# Antibody replacements at the surface of beta-defensin 113

The target is human beta-defensin 113: GPSVPQKKTREVAERKRECQLVRGACKPECNSWEYVYYYCNVNPCCAVWEYQKPIINKITSKLHQK

The starting Fv, with heavy (HC) and light (LC) chains each numbered sequentially: VH: QVQLVQSGAEVKKPGSSVKVSCKASGYTFTKGRISWVRQAPGQGLEYLGIILIFVGKANYNEKFKGRVTITADKSTSTAYMELSSLRSEDTAVYYCARAIPRPKKPMTIFEVWGQGTMVTVSS VL: DVVMTQSPLSLPVTLGQPASISCRSSQSLVLGNGKSLLYWFQQRPGQSPRRLIYEASNRDSGVPDRFSGSGSGTDFTLKISRVEAEDVGVYYCMQNDFKPYTFGQGTKLEIK

Structure prediction before any mutation:
């Protein structure tokens, strides 16, 4: 039968999927504009409170033009 | 400042349903999670389930699968727990408890509890 | 389901003496970062549960420093260095690593 590490692997995968459901990412450290939702496993789940597209698009466009 | 205020006590007949509300204030409701736990008289604590408020998705203790429904209304910052096909063994105090995000630390669970709602099931 | 087993279930203690409550998990509660998702709650007579300790050893704000949690993996302990009258109640451990989340049976602390 499956070992304890395999059962824990399923729980870890579920936590990572939950992170994606709240629009988060599993990263070693969250940025100042992110909140820490929960644990993925090693990393916290970093999520943004709200979308700020107009500012981000201007910065991204300038970087791509260079 | 942070509060979870639950609806009042209920007396129900076997076979009916009960819906308990849990109104949150003092924090950003949609970033958090609400869990439901019950306690029969003189007994320990029993986990019923949890809802991820942002996405509106609930997960249940399989013991109660098919009888418990957990929902949330983001516009009123209120979570609900509905238990159907009530039996006398469902007589208990029902609690909601929350988890909310923290700056730079992962959100933790069950840090603030509601006052409890007594549900009595008797014929 | 992960079974959480507390010992003792009844704990009469003389005022001012230490108390120790054990909690054992049927599965290891260690995340990849070394943290254990194990929690301790106090329920005073007639009140809602109150969280005392989160993630095995971290005391919540406003919890007296006479309370401490320790352990990792499967074996955890809540200690009260000197029991006071206000400590009367039932103490529960809970795991938050495996769904469904599960509580221990509770330990009733009484002043004898």
């Amino acid at each position: 039968g499956p070992s304890v590490p395999q059962k824990k692997t399923r729980e870890v995968a579920e936590r990572k999927r939950e992170c994606q459901l709240v629009r988060g990412a599993c990263k070693p450290e969250c940025n100042s504009w992110e909140y820490v939702y929960y644990y993925c496993n090693v990393n916290p789940c970093c999520a943004v409170w709200e979308y700020q597209k107009p500012i981000i698009n201007k910065i991204t466009s300038k970087l791509h033009q260079k | 400042q942070v509060q979870l205020v639950q609806s009042g006590a209920e007396v129900k007949k076997p076979g009916s349903s009960v819906k308990v509300s849990c109104k949150a204030s003092g924090y950003t409701f949609t970033k958090g999670r609400i869990s439901w736990v019950r306690q029969a008289p003189g007994q320990g604590l029993e986990y019923l389930g949890i809802i991820l408020i942002f996405v509106g998705k609930a997960n249940y203790n399989e013991k109660f699968k098919g009888r418990v429904t957990i929902t949330a209304d983001k516009s009123t910052s209120t979570a609900y727990m509905e238990l159907s096909s009530l039996r006398s063994e469902d007589t208990a105090v029902y609690y909601c408890a929350r988890a909310i995000p923290r700056p730079k630390k992962p959100m933790t669970i069950f840090e603030v509890w509601g006052q409890g709602t007594m549900v009595t099931v008797s014929s | 389901d992960v079974v959480m087993t507390q010992s003792p279930l009844s704990l009469p203690v003389t005022l001012g003496q230490p108390a120790s409550i054990s909690c054992r998990s049927s599965q290891s509660l260690v995340l990849g970062n070394g943290k254990s998702l194990l929690y301790w709650f106090q329920q005073r007579p007639g009140q809602s549960p109150r969280r005392l300790i989160y993630e095995a050893s971290n005391r919540d704000s406003g919890v007296p420093d006479r309370f401490s949690g320790s352990g990792s993996g499967t074996d955890f302990t809540l200690k009260i260095s000197r029991v006071e009258a206000e400590d009367v109640g039932v103490y529960y451990c809970m795991q938050n690593d495996f769904k469904p989340y599960t509580f221990g049976q509770g330990t009733k602390l009484e002043i004898k």

All structures and binding outcomes here are computed predictions, and none has been measured.

## The HC loops and their neighbours

Trial 1 makes the replacement HC L52I in CDR-H2, where the leucine rests against target E18 (residues without an HC or LC label are always the target's). The change is predicted to stabilize the complex and is carried forward. Isoleucine touches the same glutamate, so its branching nearer the backbone may simply fit the space better.

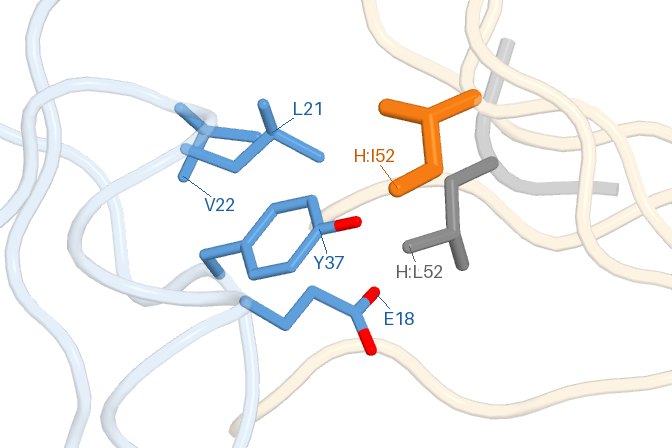
HC L52I, with the old side chain gray, the new one orange, and target E18, L21, V22 and Y37 blue. Only one of the repeated predictions is pictured each time, with dashes for its possible hydrogen bonds; the text counts only contacts that most of the models share.

Trial 2 tries HC F54L, removing a ring that lies against target W49. The predicted effect is neutral, and the best design so far is unchanged. Leucine instead meets V22, R23 and Y51, which may make up for the lost aromatic contact.

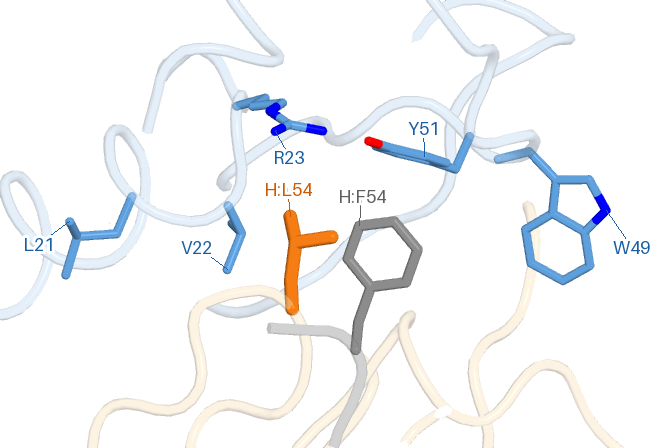
HC F54L with target L21, V22, R23, W49 and Y51.

Trial 3 combines HC K31I, HC K57W and HC P106I. The first lysine touches W49, the second grazes L21, and the proline covers V36, Y38 and Y39 on a target strand. The set is predicted to be deleterious and is dropped. HC I31 adds Y35, HC W57 reaches R17 and L21, and HC I106 keeps the proline's partners. However, the backbone hydrogen bond between HC M107 and Y37 disappears, so the added bulk may disturb the strand pairing.

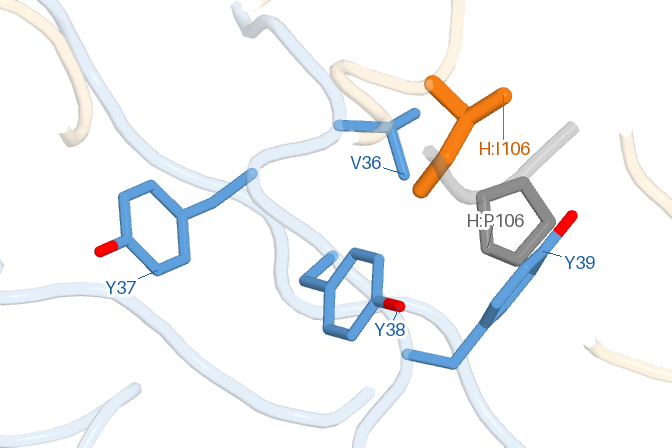
HC P106I beside target V36 through Y39.

Trial 4 joins HC P106I, on that same strand, to HC K31R beside W49 and LC L29W, where the leucine brushes K8. Together they are predicted to be neutral and are not kept. The binder shifts: HC R31 contacts W49 and Y51, LC W29 finds no steady partner, and HC R33 loses its salt bridge to E18. Gains and losses appear to cancel.

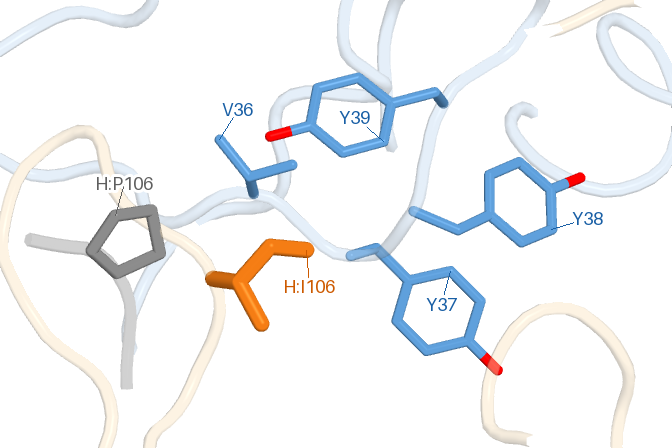
HC P106I near target V36 through Y39, with the old binder overlaid on the new pose.

## CDR-L3 and the target helix

Trial 5 makes HC R102G, HC I109P and LC D97L. The arginine only skims V36 and the isoleucine has no steady target contact, whereas the aspartate forms salt bridges with K8 and R15. Predicted to be beneficial, this becomes the best design so far. LC L97 gives up those bridges and the new HC residues hardly engage the target, but HC P101 gains Y37 and LC L31 gains R15 and N41. Glycine and proline may reshape CDR-H3, though no single replacement can take the credit.

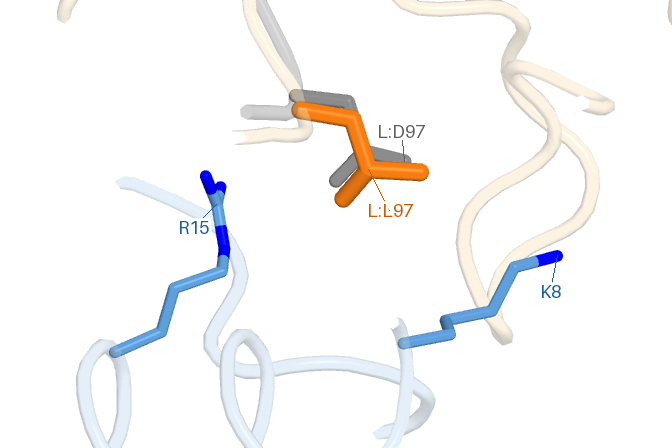
LC D97L with target K8 and R15.

Trial 6 tests LC F98D alone, where the ring lies across K7, K8 and E11. It is predicted to destabilize the complex and is set aside. Aspartate forms salt bridges with K7 and R10 but sits close to the acidic E11. Repulsion and lost packing, including HC P101 on Y37, may outweigh the new bridges.

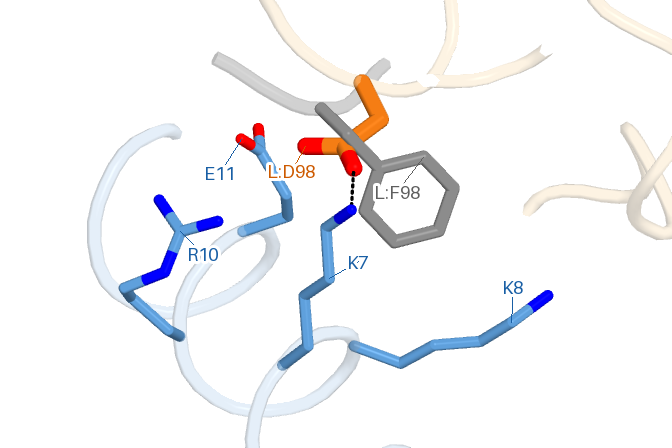
LC F98D among target K7, K8, R10 and E11.

## Around the aromatic strand

Trial 7 isolates HC K31I. The lysine leans on W49, and its backbone hydrogen-bonds to Y37. The replacement is predicted to be deleterious, so lysine stays. Isoleucine contacts Y35 and W49 without that bond, and its β-branched shape may suit this loop poorly. It could also have contributed to the result of trial 3.

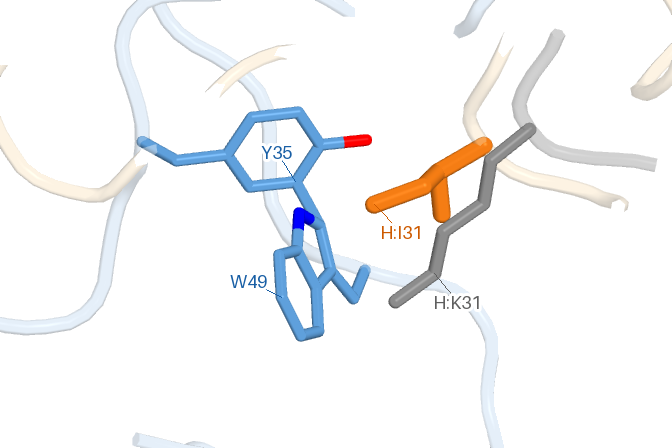
HC K31I with target Y35 and W49.

Trial 8 puts HC K31M at that site, along with HC P106A over V36 and Y39, and LC K99N, whose lysine pairs with E14 and E18. The combination is predicted to be neutral and is not adopted. Alanine still covers the strand, and asparagine loses the salt bridges but retains a backbone hydrogen bond to E11. Methionine touches the same residues as isoleucine did, so those contacts alone cannot explain trial 7.

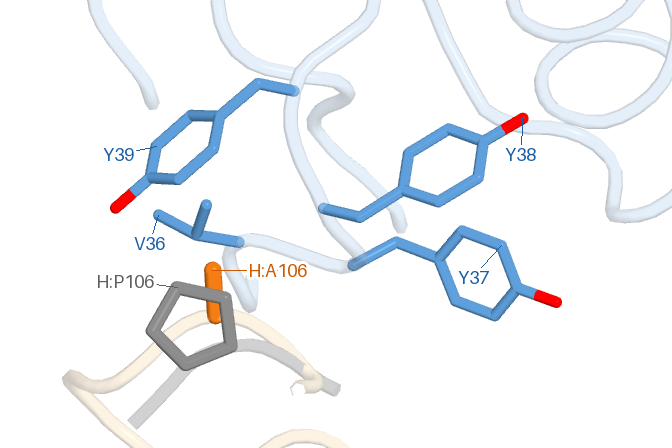
HC P106A against target V36 through Y39.

In trial 9, HC R33N removes an arginine that forms a salt bridge with E18 and touches Y38. The prediction is neutral, and arginine is retained. Asparagine hydrogen-bonds to Y37 while HC T30 gains a bond to E50, suggesting that other polar contacts can stand in for the bridge.

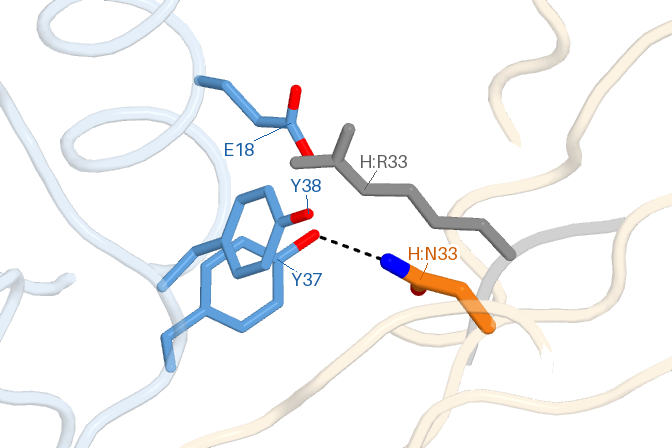
HC R33N with target E18, Y37 and Y38.

Trial 10 brings together HC P101Y, LC N33T and LC N96S. The proline sits against Y37 and W49, LC N33 touches Y39 and pairs with the N41 backbone, and LC N96 grazes R15. The set is predicted to destabilize the complex strongly and is discarded. Both LC sites keep their contacts and the tyrosine adds Y35, but HC F54 leaves V22 and R23, and HC P106 leaves Y39. The large ring may displace its neighbours, although it is not tested alone.

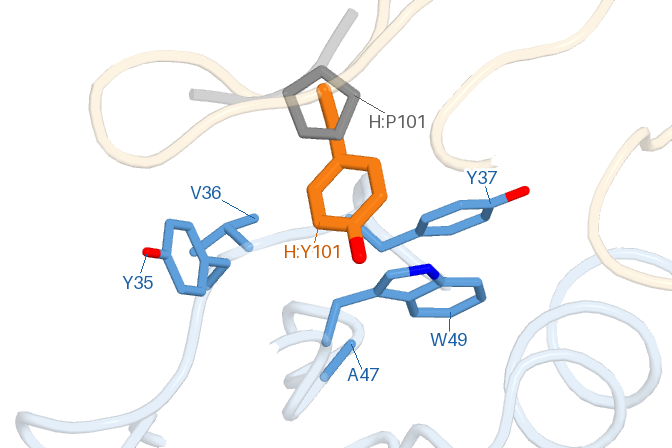
HC P101Y with target Y35, V36, Y37, A47 and W49.

Trial 11 makes HC F54I, HC M107F and LC N96Q. The phenylalanine touches V22 and R23, the methionine lies on Y37 and Y38 while pairing with the Y37 backbone, and the asparagine skims R15. The predicted effect is strongly deleterious, and none is kept. HC I54 meets V22 and K53 and LC Q96 bonds to R15, but HC F107 retains only Y38. Losing the backbone pairing is a plausible cause, though the other replacements may share the blame.

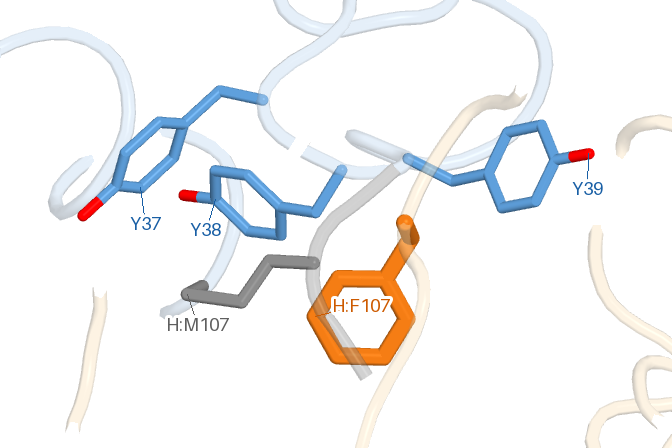
HC M107F beside target Y37, Y38 and Y39.

## The LC loops and the rim of the interface

Trial 12 combines HC I53L, LC K35I and LC F98D. HC I53 has no steady target contact, the lysine just reaches Y39, and the phenylalanine covers K7, K8 and E11. The trio is predicted to stabilize the complex slightly and becomes the best design so far. LC I35 and LC L37 now rest on Y39, HC G102 pairs with the V36 backbone, and LC D98 forms a salt bridge with R10 despite nearby E11 and E14. Since the aspartate was unfavourable in trial 6, its effect seems to depend on the accompanying replacements.

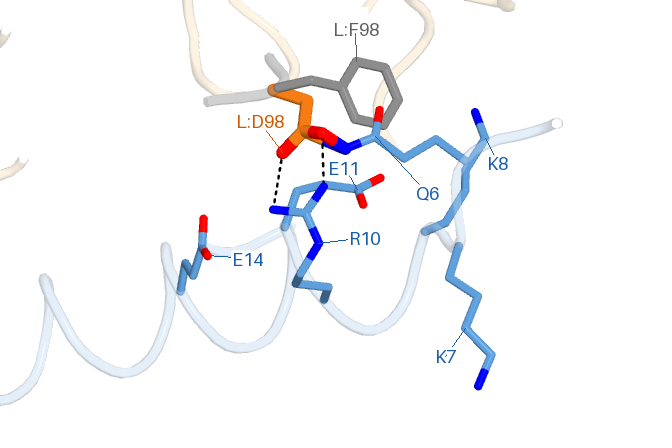
LC F98D with target K7, K8, R10, E11 and E14.

Trial 13 tries HC P103W, LC Q27S and LC K99L. The proline lightly touches E34 through V36 and W49, the glutamine has no steady partner, and the lysine brushes R10 and E18. A large destabilization is predicted, so the set is dropped. Tryptophan contacts W33, E34 and W49, leucine grazes E11, and LC D98 loses its bridge to R10. That loss, or the removal of a loop-stiffening proline, may outweigh the added packing.

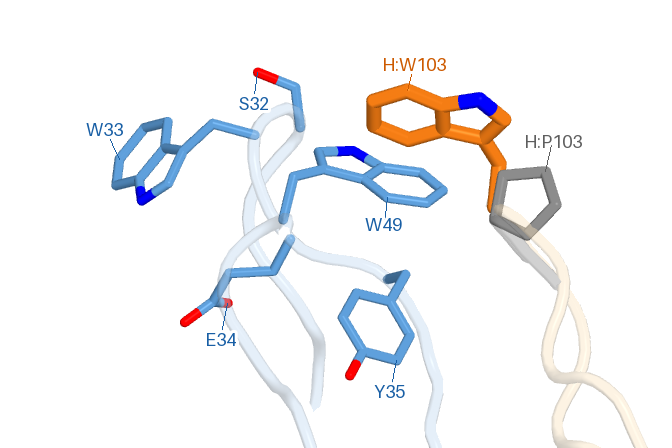
HC P103W near target W33, E34, Y35 and W49.

Trial 14 makes HC R33Y, HC F54I and LC E55Y. The arginine pairs with E18, the phenylalanine covers V22 and R23, and the glutamate hydrogen-bonds to Y39. This is predicted to be deleterious and is not carried forward. The new tyrosines lie on Y37 and Y39 without the old polar bonds, and isoleucine keeps only R23. Packing alone may be a poor exchange for those interactions.

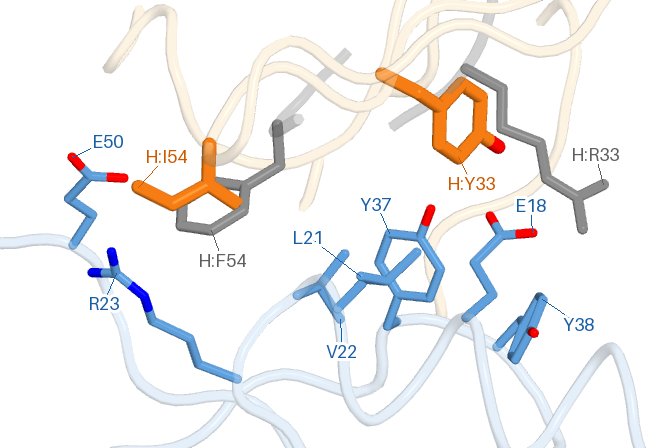
HC F54I and HC R33Y with target E18, V22, R23, Y37 and Y38.

## Along the target helices and the adjoining strand

Trial 15 combines HC I52N, at the contact with E18, with LC Q27Y, which starts without a steady partner, and LC S28T, where serine skims K8. The set is predicted to be strongly deleterious and is rejected. No reliable binding arrangement emerges, so contacts cannot explain the result. Losing the hydrophobic side chain at HC 52 is one possibility.

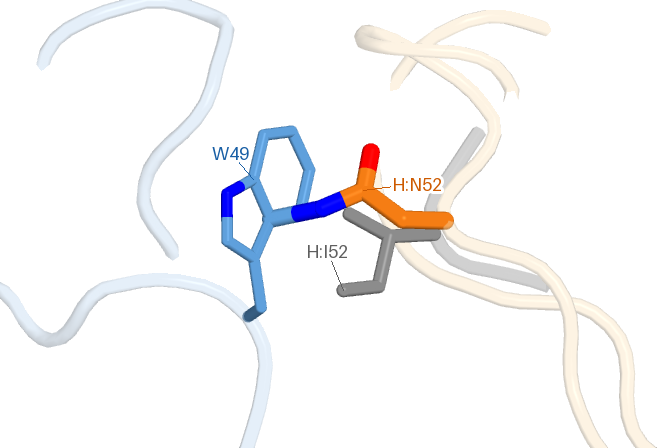
HC I52N and target W49, with the old binder overlaid on the new pose.

Trial 16 makes the reversion LC D98F, removing the aspartate that pairs with R10. It is predicted to destabilize the complex, so aspartate stays. The ring returns to K7, K8 and E11, and HC G102 loses its backbone bond to V36. Aspartate is therefore favoured in this background, the opposite of trial 6. It reaches R10 in both settings, so that bridge alone does not explain the difference.

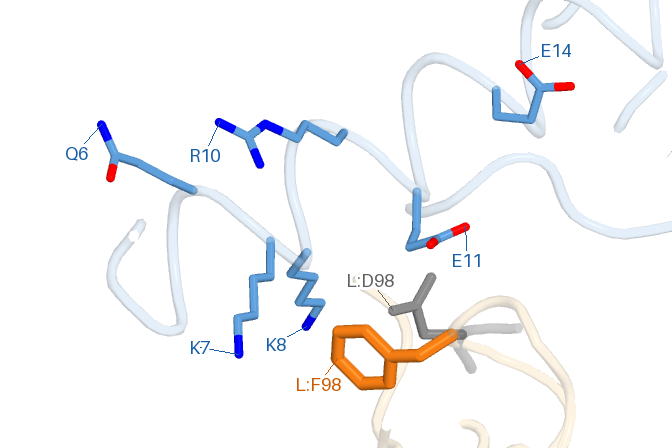
LC D98F with target K7, K8, R10, E11 and E14.

Trial 17 makes the reversion HC I52L at the E18 contact. The predicted effect is deleterious, and isoleucine remains. Leucine still touches E18, but HC R33 loses its salt bridge and HC P101 leaves Y37. This agrees with trial 1 and suggests that isoleucine helps seat the surrounding loops.

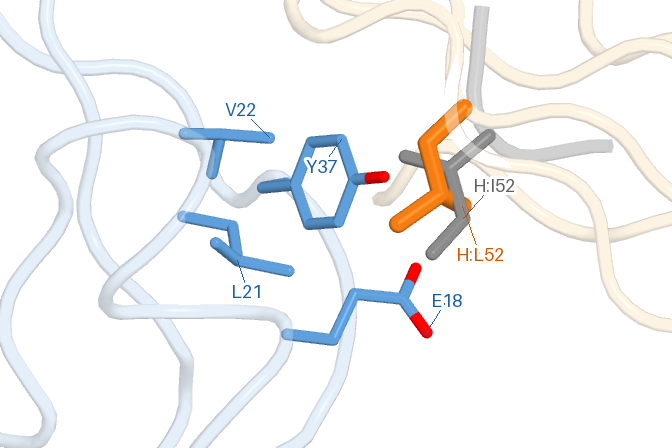
HC I52L with target E18, L21, V22 and Y37.

Trial 18 makes HC G32D, HC K104G and HC M107A. The glycine and lysine lightly touch Y37 and V36 respectively, while the methionine covers Y37 and Y38 and pairs with the Y37 backbone. They are predicted to destabilize the complex greatly and are discarded. HC D32 and HC G104 have no steady partners, and HC A107 pairs with V36 instead, touching Y35 and Y37. The loop appears to slip along the strand, perhaps because methionine no longer anchors it.

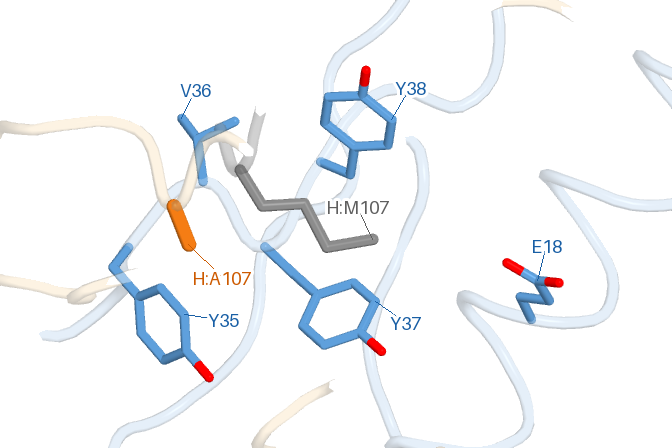
HC M107A with target E18 and Y35 through Y38.

Trial 19 tries HC T30N, HC P106V and LC I35V. The threonine hydrogen-bonds to E50, the proline covers V36, Y38 and Y39, and the isoleucine rests on Y39. The outcome is predicted to be neutral, leaving the best design so far in place. HC V106 keeps the proline's partners, while asparagine loses E50 and LC V35 only grazes Y39. The contacts do not explain why these losses cost so little.

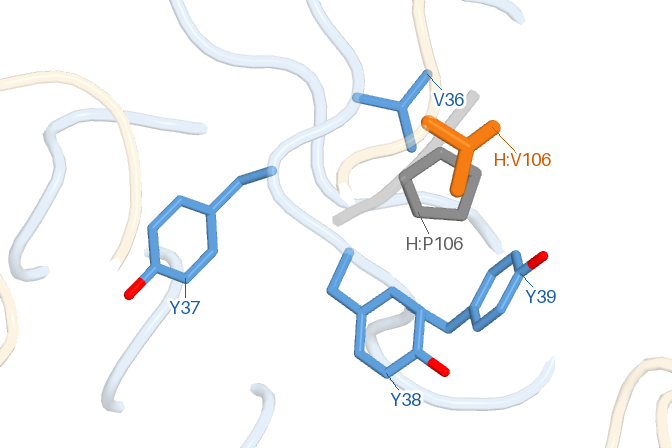
HC P106V against target V36 through Y39.

## The interface as a whole

The best design overall comes from trial 12: VH: QVQLVQSGAEVKKPGSSVKVSCKASGYTFTKGRISWVRQAPGQGLEYLGIIILFVGKANYNEKFKGRVTITADKSTSTAYMELSSLRSEDTAVYYCARAIPGPKKPMTPFEVWGQGTMVTVSS VL: DVVMTQSPLSLPVTLGQPASISCRSSQSLVLGNGISLLYWFQQRPGQSPRRLIYEASNRDSGVPDRFSGSGSGTDFTLKISRVEAEDVGVYYCMQNLDKPYTFGQGTKLEIK

It carries HC L52I, HC I53L, HC R102G, HC I109P, LC K35I, LC D97L and LC F98D. Its complex is predicted to be far more stable than the starting one, with moderate confidence in the modelled interface.

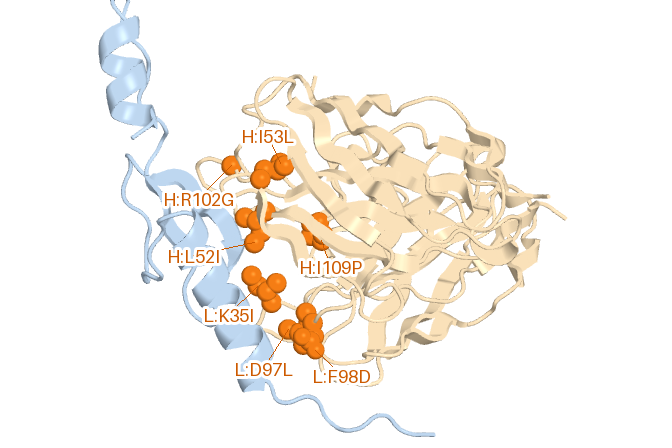
The final complex, with the target pale blue, the binder pale orange and side chains that differ from the start as orange spheres.

The predictions favour a CDR-H3 that lies along the target's Y35 to Y39 strand, with HC G102 and HC M107 pairing backbone to backbone and HC P101 against the tyrosines. Keep a compact residue at HC 101 and a long, flexible one at HC 107: every set that changes either is predicted to be strongly deleterious, although neither is changed alone. HC 106 is more forgiving, with alanine, valine and isoleucine each appearing in neutral sets.

Single replacements favour isoleucine over leucine at HC 52 and lysine over isoleucine at HC 31, while HC 33 tolerates asparagine and HC 54 tolerates leucine. Around target Y39, the favoured design offers aliphatic side chains at LC 31, LC 35 and LC 37 and a hydrogen bond from LC E55. Against the mixed charges of the helix, aspartate at LC 98 is preferred only in the background containing HC L53 and LC I35.

Avoid adding large aromatics merely to gain contacts, since no set that introduces one is predicted to help, and do not assume that an extra salt bridge will be beneficial. Judge each replacement by whether the neighbouring loops stay seated on the target.